# Fitting a nanobody to a DUF2922 protein

The site on this DUF2922 domain-containing protein from Clostridia posed a mixed chemical problem. Acidic side chains and exposed backbone lay beside small nonpolar patches, spread over helix, strands and loops. A binder had to cover the nonpolar surface while replacing the hydrogen bonds that polar groups would otherwise make with water. All structures here were modeled, and every effect on binding is a prediction, not a measurement.

Target sequence: MEYSLSMTFVTETGDKVSMTVSGVKSDITKSEVSALMDTIIAKDVFLSKNGSLTAKYTAQLTQREVTKFDLQ

Starting nanobody: QVQLVESGGALVQPGGSLRLSCAASGFTFSDAYLRWYRQAPGKEREWVAGISPGGSATSYEDSVKGRFTISRDDARNTVYLQMNSLKPEDTAVYYCAAIVRYRSNPYLASLYWGQGTQVTVSS

Folding the sequences together gives this model.
């Protein structure tokens, strides 16, 4: 069972940028996601012409499940 | 009018400690992310530490982890940087910065800067 967290932020210029983390726990909470995004914003990830991340926009947790059939 | 005023910079010996303060006005301090940056002579300004609204999330640049602590006092509209075990390479002008959200659109924000305070670590 594989879970991925996609997080979307707003930059100083008003643009949206996304980051994805693989292998997150299946029971990650809204509070934990919000805290992770706060930590990322507190860190200056982008010192460029788009500026820093300044706000949380949205996040989503995606589950990927693979069923394999052996047809030998 | 947004204002950020840093203070507490000084000349100290290696191994010493300093506490920087940044007094803020002109915005809702409790809603803001606060950061400290530094700029050494001839170098680009670099991020040092940051703290979320409410203080629950903090982040540090690798070279200062375990030595520097960011904190905030929302009642006094002040963010602090406690610097311990200071080294000559910590010599820089230290800047406070705030991410201030627009009331009309909470997804938009601007970054505001203080004037800086000089920290010199020298024997």
């Amino acid at each position: 069972m594989e879970y991925s967290l996609s997080m979307t932020f707003v930059t100083e210029t008003g643009d949206k940028v996304s980051m994805t983390v693989s292998g997150v726990k299946s029971d990650i909470t809204k509070s934990e996601v919000s805290a992770l995004m706060d930590t990322i914003i507190a860190k200056d990830v982008f010192l460029s012409k788009n500026g820093s991340l300044t706000a949380k926009y949205t996040a989503q947790l995606t589950q990927r499940e693979v069923t394999k059939f052996d047809l030998q | 009018q947004v204002q950020l005023v840093e203070s507490g910079g000084a000349l100290v010996q290696p191994g010493g400690s300093l506490r920087l303060s940044c007094a803020a006005s002109g915005f809702t301090f409790s809603d803001a992310y606060l950061r400290w940056y530094r700029q050494a002579p001839g170098k680009e300004r670099e991020w040092v530490a940051g703290i979320s609204p409410g203080g629950s999330a903090t982040s540090y640049e690798d070279s200062v982890k375990g030595r520097f602590t960011i904190s905030r006092d929302d009642a006094r509209n002040t963010v602090y940087l406690q610097m311990n075990s200071l080294k000559p390479e910590d010599t820089a002008v230290y800047y406070c910065a705030a991410i201030v959200r627009y009331r009309s659109n909470p997804y938009l924000a601007s970054l505001y800067w203080g004037q800086g305070t000089q920290v010199t670590v020298s024997s």

Numbering is sequential along each chain, not an antibody scheme.

In the starting model, binder Y33, S52, A57 and S59 met the target helix around D38 and T39. Binder R35, Y37 and W47 gathered around target D44, while CDR3 reached target E12, T54 and Y57. Each step modified the reference, meaning the best design so far, and was compared with it.

## Step 1: R35→Y and L111→D

With R35→Y in CDR1 and L111→D in CDR3, predicted affinity was much lower. R35 had formed a salt bridge with target D44 and hydrogen bonds to target S52 and the backbone of I41 and L53. L111 had rested against target E12. The variant could not be placed reliably, but losing a cation near D44 and adding an anion near E12 were both plausible costs.

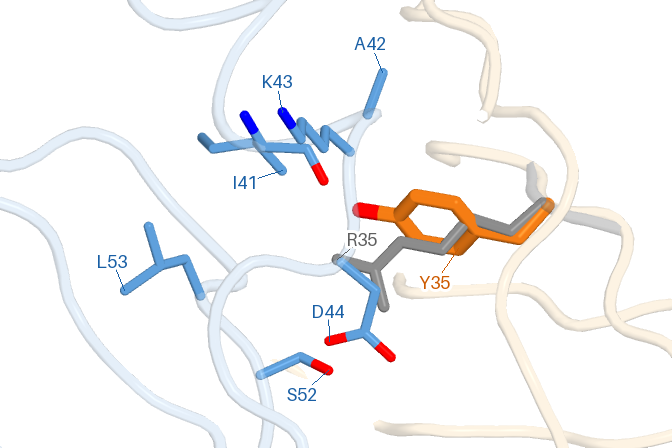
R35→Y overlaid on the earlier pose, with the old side chain gray, the new one orange, and target residues including I41, D44, S52 and L53 blue. In every panel, a dashed line is a polar contact in that particular model; a bond that most other predictions lack is treated as absent in the text.

## Step 2: A57→I and L111→Q

The substitutions A57→I and L111→Q reduced predicted binding. In CDR2, A57 had fitted against target D38 and T39, where isoleucine may have been too bulky. Glutamine may also have covered target E12 less well than leucine. No dependable pose emerged to check either idea.

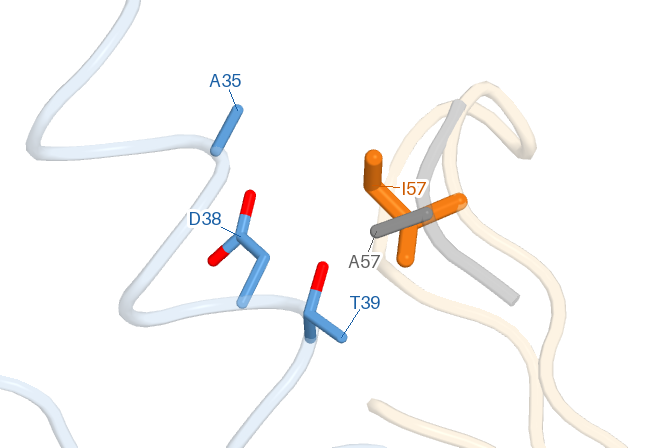
A57→I beside target A35, D38 and T39.

## Step 3: Y102→S and L108→R

The CDR3 pair Y102→S and L108→R was predicted to be advantageous, and the variant replaced the starting design as the reference. L108 had only grazed target G14, and neither R108 nor either residue at 102 held a lasting contact. The contacts therefore did not explain the gain.

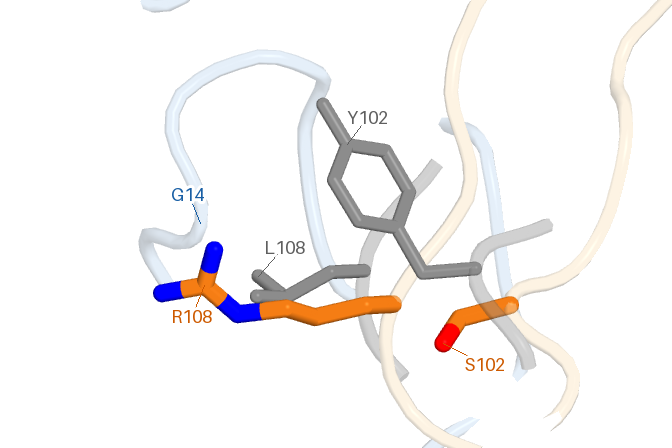
L108→R and Y102→S, shown with target G14.

## Step 4: S59→V and R101→Q

After S59→V in CDR2 and R101→Q in CDR3, predicted affinity was much higher, and both were carried forward. Valine gave up serine's hydrogen bond to the target T39 backbone, kept contact with K43 and added A42. Binder Y33 also reached A42, while binder A57 lost contact with target D38. Q101 brushed target T54 and A55, where arginine had made no stable contact. Better nonpolar packing around A42 was a reasonable explanation, although the substitutions were not tested separately.

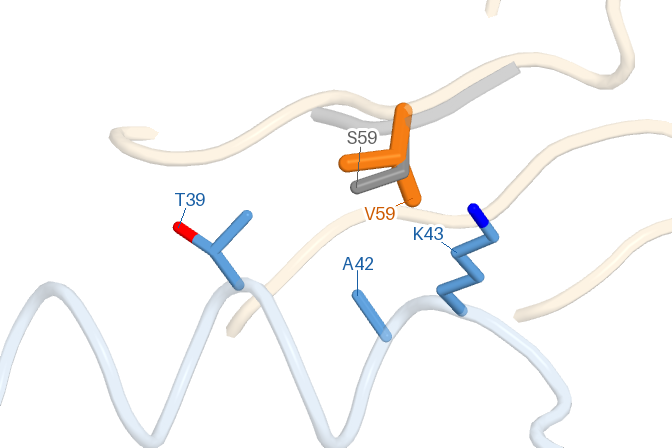
S59→V beside target T39, A42 and K43.

## Step 5: R35→Y and V59→E

Combining R35→Y with V59→E had a strongly negative predicted effect. The nanobody adopted a different pose, in which Y35 touched target D44 without arginine's hydrogen bonds, and E59 lay against target V45 instead of A42 and K43. Both substitutions made the binder more negative, which probably suited this acidic site poorly.

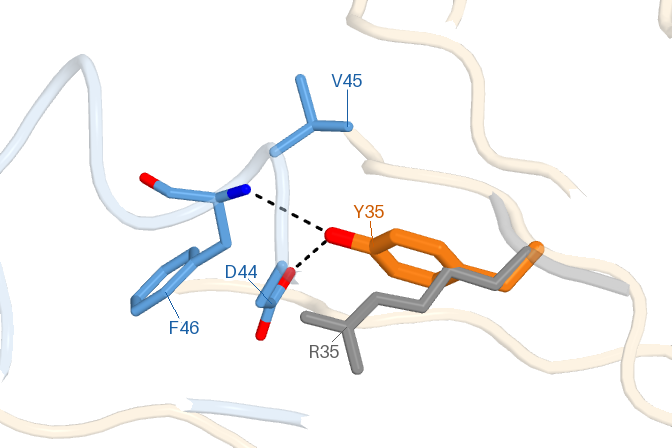
R35→Y near target D44, V45 and F46, with the old binder overlaid on the new pose.

## Step 6: G50→V and Y107→I

G50→V and Y107→I were predicted to be very damaging, leaving no trustworthy pose. G50 in CDR2 had lain just within reach of target A42, so a side chain there may have crowded the helix. In CDR3, isoleucine removed the aromatic ring that had leaned on target Y57.

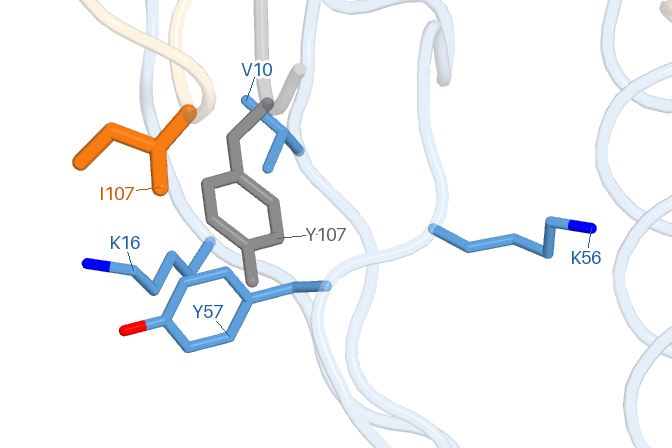
Y107→I with target V10, K16, K56 and Y57.

## Step 7: S104→T and S110→Y

With S104→T and S110→Y in CDR3, predicted binding improved, and both entered the reference. Neither position engaged the target steadily before or after. However, binder R108 gained a hydrogen bond to the target E12 backbone, suggesting an indirect effect on the shape of the loop.

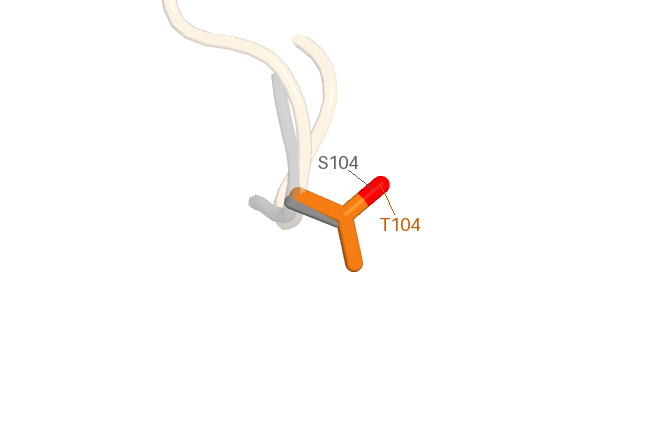
S104→T, with no target residue near enough to draw.

## Step 8: Y33→H and G50→L

Y33→H together with G50→L sharply reduced predicted binding, and the pose became uncertain. Y33 in CDR1 had hydrogen-bonded to target D38 and covered I41 and A42, a span that the shorter histidine might not match. Leucine at 50, like valine earlier, may have lacked room.

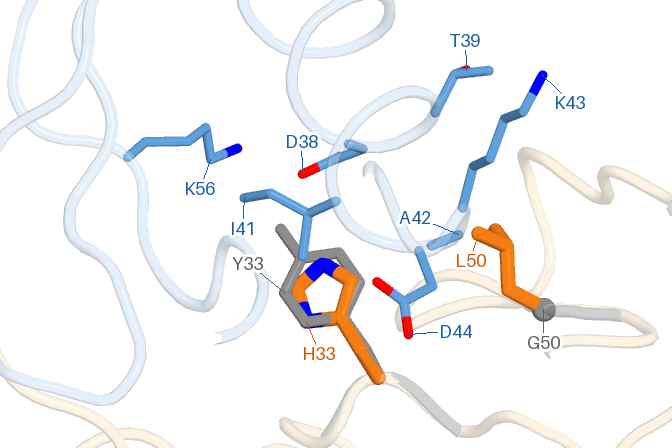
Y33→H and G50→L overlaid on the earlier pose, near target D38, I41, A42 and D44.

## Step 9: R108→L and L111→Q

For R108→L with L111→Q, predicted affinity was far lower. R108 had bonded to the target E12 backbone and lain against G14, whereas leucine, whose side chain cannot donate a hydrogen bond, merely skimmed G14. Q111 made only glancing contact with target E12 and S52. Both changes appeared to loosen CDR3 from the E12 loop.

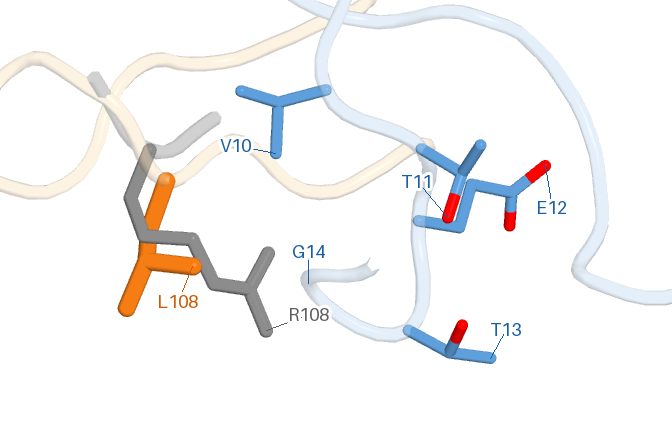
R108→L beside target V10 through G14.

## Step 10: I99→N and R108→L

The predicted effect of I99→N and R108→L was strongly negative. N99 in CDR3 stayed against target T54 and added a hydrogen bond to its backbone. Meanwhile, position 108 lost its bond to target E12, binder R35 its bond to target S52, and binder Y33 its contact with target A42. The new bond apparently could not offset these losses.

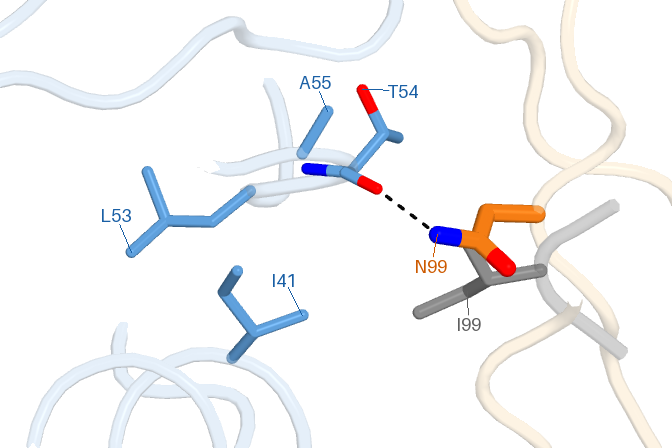
I99→N with target I41, L53, T54 and A55.

## Step 11: N105→D and R108→L

Pairing N105→D with R108→L greatly reduced predicted binding. Position 105 in CDR3 had no persistent target contact in either form, while L108 lost arginine's hold on target E12 and G14. This pointed toward R108 as important, though the added negative charge could also have contributed.

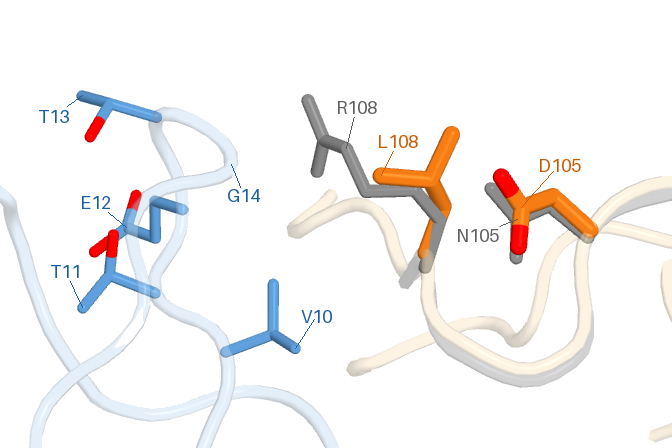
R108→L and N105→D, shown with target V10 through G14.

## Step 12: V59→S and L111→Q

V59→S and L111→Q gave much lower predicted affinity. Serine recovered its bond to the target T39 backbone, but both it and binder Y33 lost target A42, and Q111 scarcely reached target E12. As in step 4, covering A42 seemed more useful than that hydrogen bond, with the second substitution again clouding the comparison.

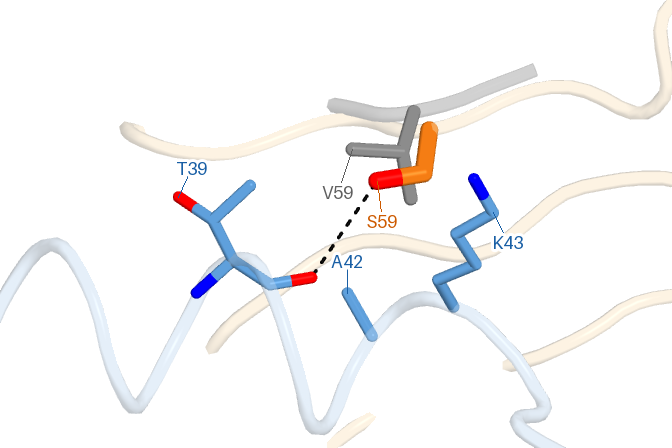
V59→S beside target T39, A42 and K43.

## Step 13: Y33→M and V59→W

Introducing Y33→M and V59→W was predicted to be highly damaging. M33 kept target A42 but lost D38 and I41. W59 retained valine's contacts and hydrogen-bonded to target T39, which binder A57 no longer touched. Binder R35 and W47 gained packing against A42, and the backbone of binder A109 bonded to target T54, yet R35 lost its bonds to target S52 and L53. The added contacts seemingly came at the expense of more valuable polar ones.

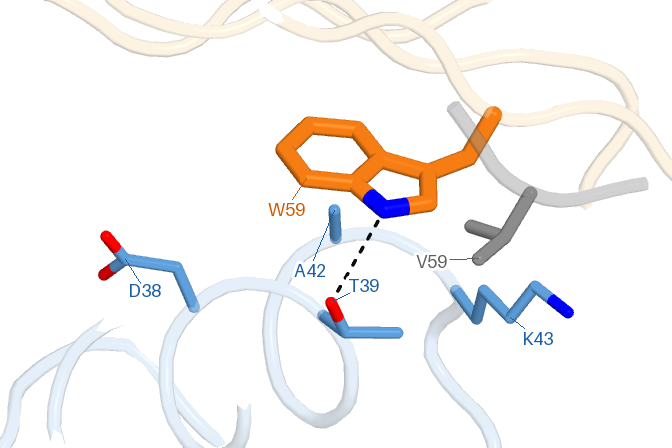
V59→W with target D38, T39, A42 and K43.

## Step 14: R108→T and A109→N

With R108→T and A109→N in CDR3, predicted affinity was lower. N109 preserved alanine's contact with target T54 and bonded to its backbone, but T108 no longer engaged target E12 or G14. Threonine was probably too short to stand in for arginine.

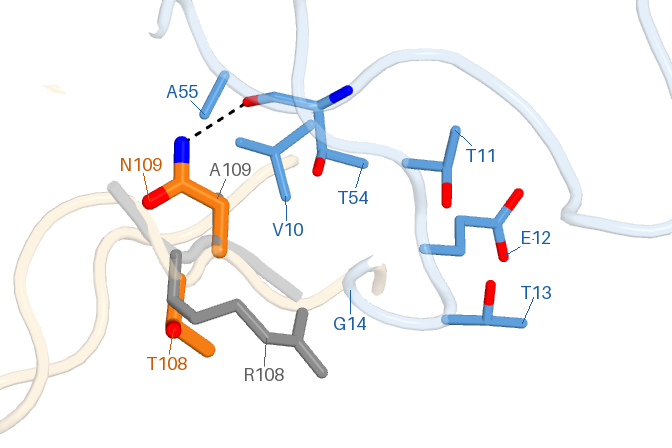
A109→N and R108→T near target E12, G14, T54 and A55.

## Step 15: R35→M and R108→I

R35→M plus R108→I had a large negative predicted effect, and no convincing pose was found. Both arginines had hydrogen-bonded to the target backbone, at I41 and L53 for R35 and at E12 for R108. Nonpolar replacements presumably left those groups without partners.

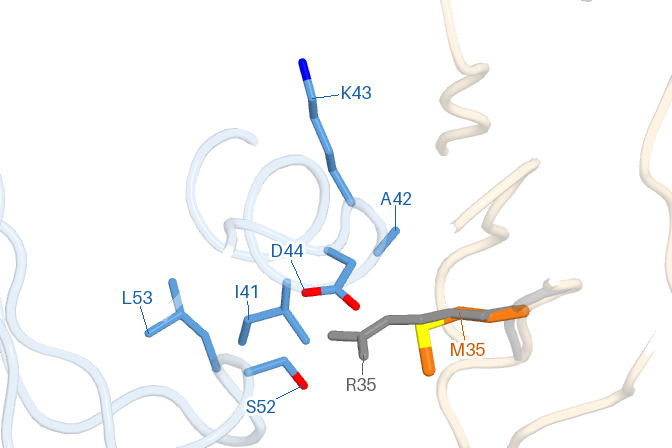
R35→M overlaid on the earlier pose, near target I41, D44, S52 and L53.

## Step 16: R35→K and A57→D

R35→K and A57→D reduced predicted binding. Lysine kept the positive charge and the bond to the target I41 backbone, and touched A42, but lost D44, S52 and L53. Its single amine likely could not bridge them as arginine's broad guanidinium had. D57 exchanged alanine's contact with target T39 for a potentially repulsive position near target D38.

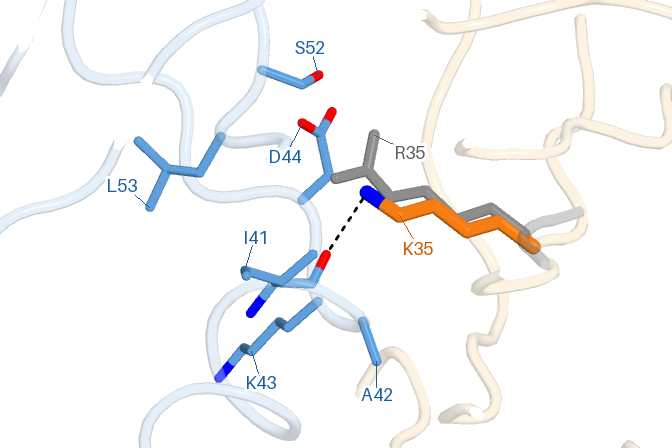
R35→K with target I41, A42, D44, S52 and L53.

## The resulting design

The best design was the reference established in step 7, carrying S59→V, R101→Q, Y102→S, S104→T, L108→R and S110→Y. Its predicted binding was much improved over the start, and its interface was modeled with confidence.

Final nanobody: QVQLVESGGALVQPGGSLRLSCAASGFTFSDAYLRWYRQAPGKEREWVAGISPGGSATVYEDSVKGRFTISRDDARNTVYLQMNSLKPEDTAVYYCAAIVQSRTNPYRAYLYWGQGTQVTVSS

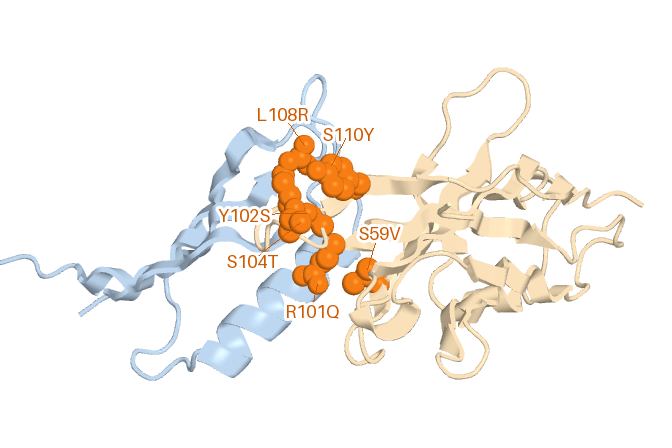
The whole final complex, with the target pale blue, the binder pale orange, and side chains that differ from the start as orange spheres.

## What this target wants from a binder

The predictions favored long, positively charged hydrogen-bond donors at two binder positions: R35 beside target I41, D44, S52 and L53, and R108 at the target E12 backbone. Along the target helix, they favored Y33, which combined a bond to D38 with ring packing, and compact residues at G50, A57 and V59. In CDR3, the nonpolar I99, A109 and L111 and the aromatic Y107 covered target T54, E12 and Y57. Framework Y37 and W47 supplied aromatic packing and hydrogen bonds around target D44, but were never varied.

Because substitutions came in pairs, these preferences remain inferences. The predictions argued against replacing either arginine, adding bulk at binder positions 50 and 57, placing acidic side chains near target D38 or E12, and giving up established packing for an extra hydrogen bond.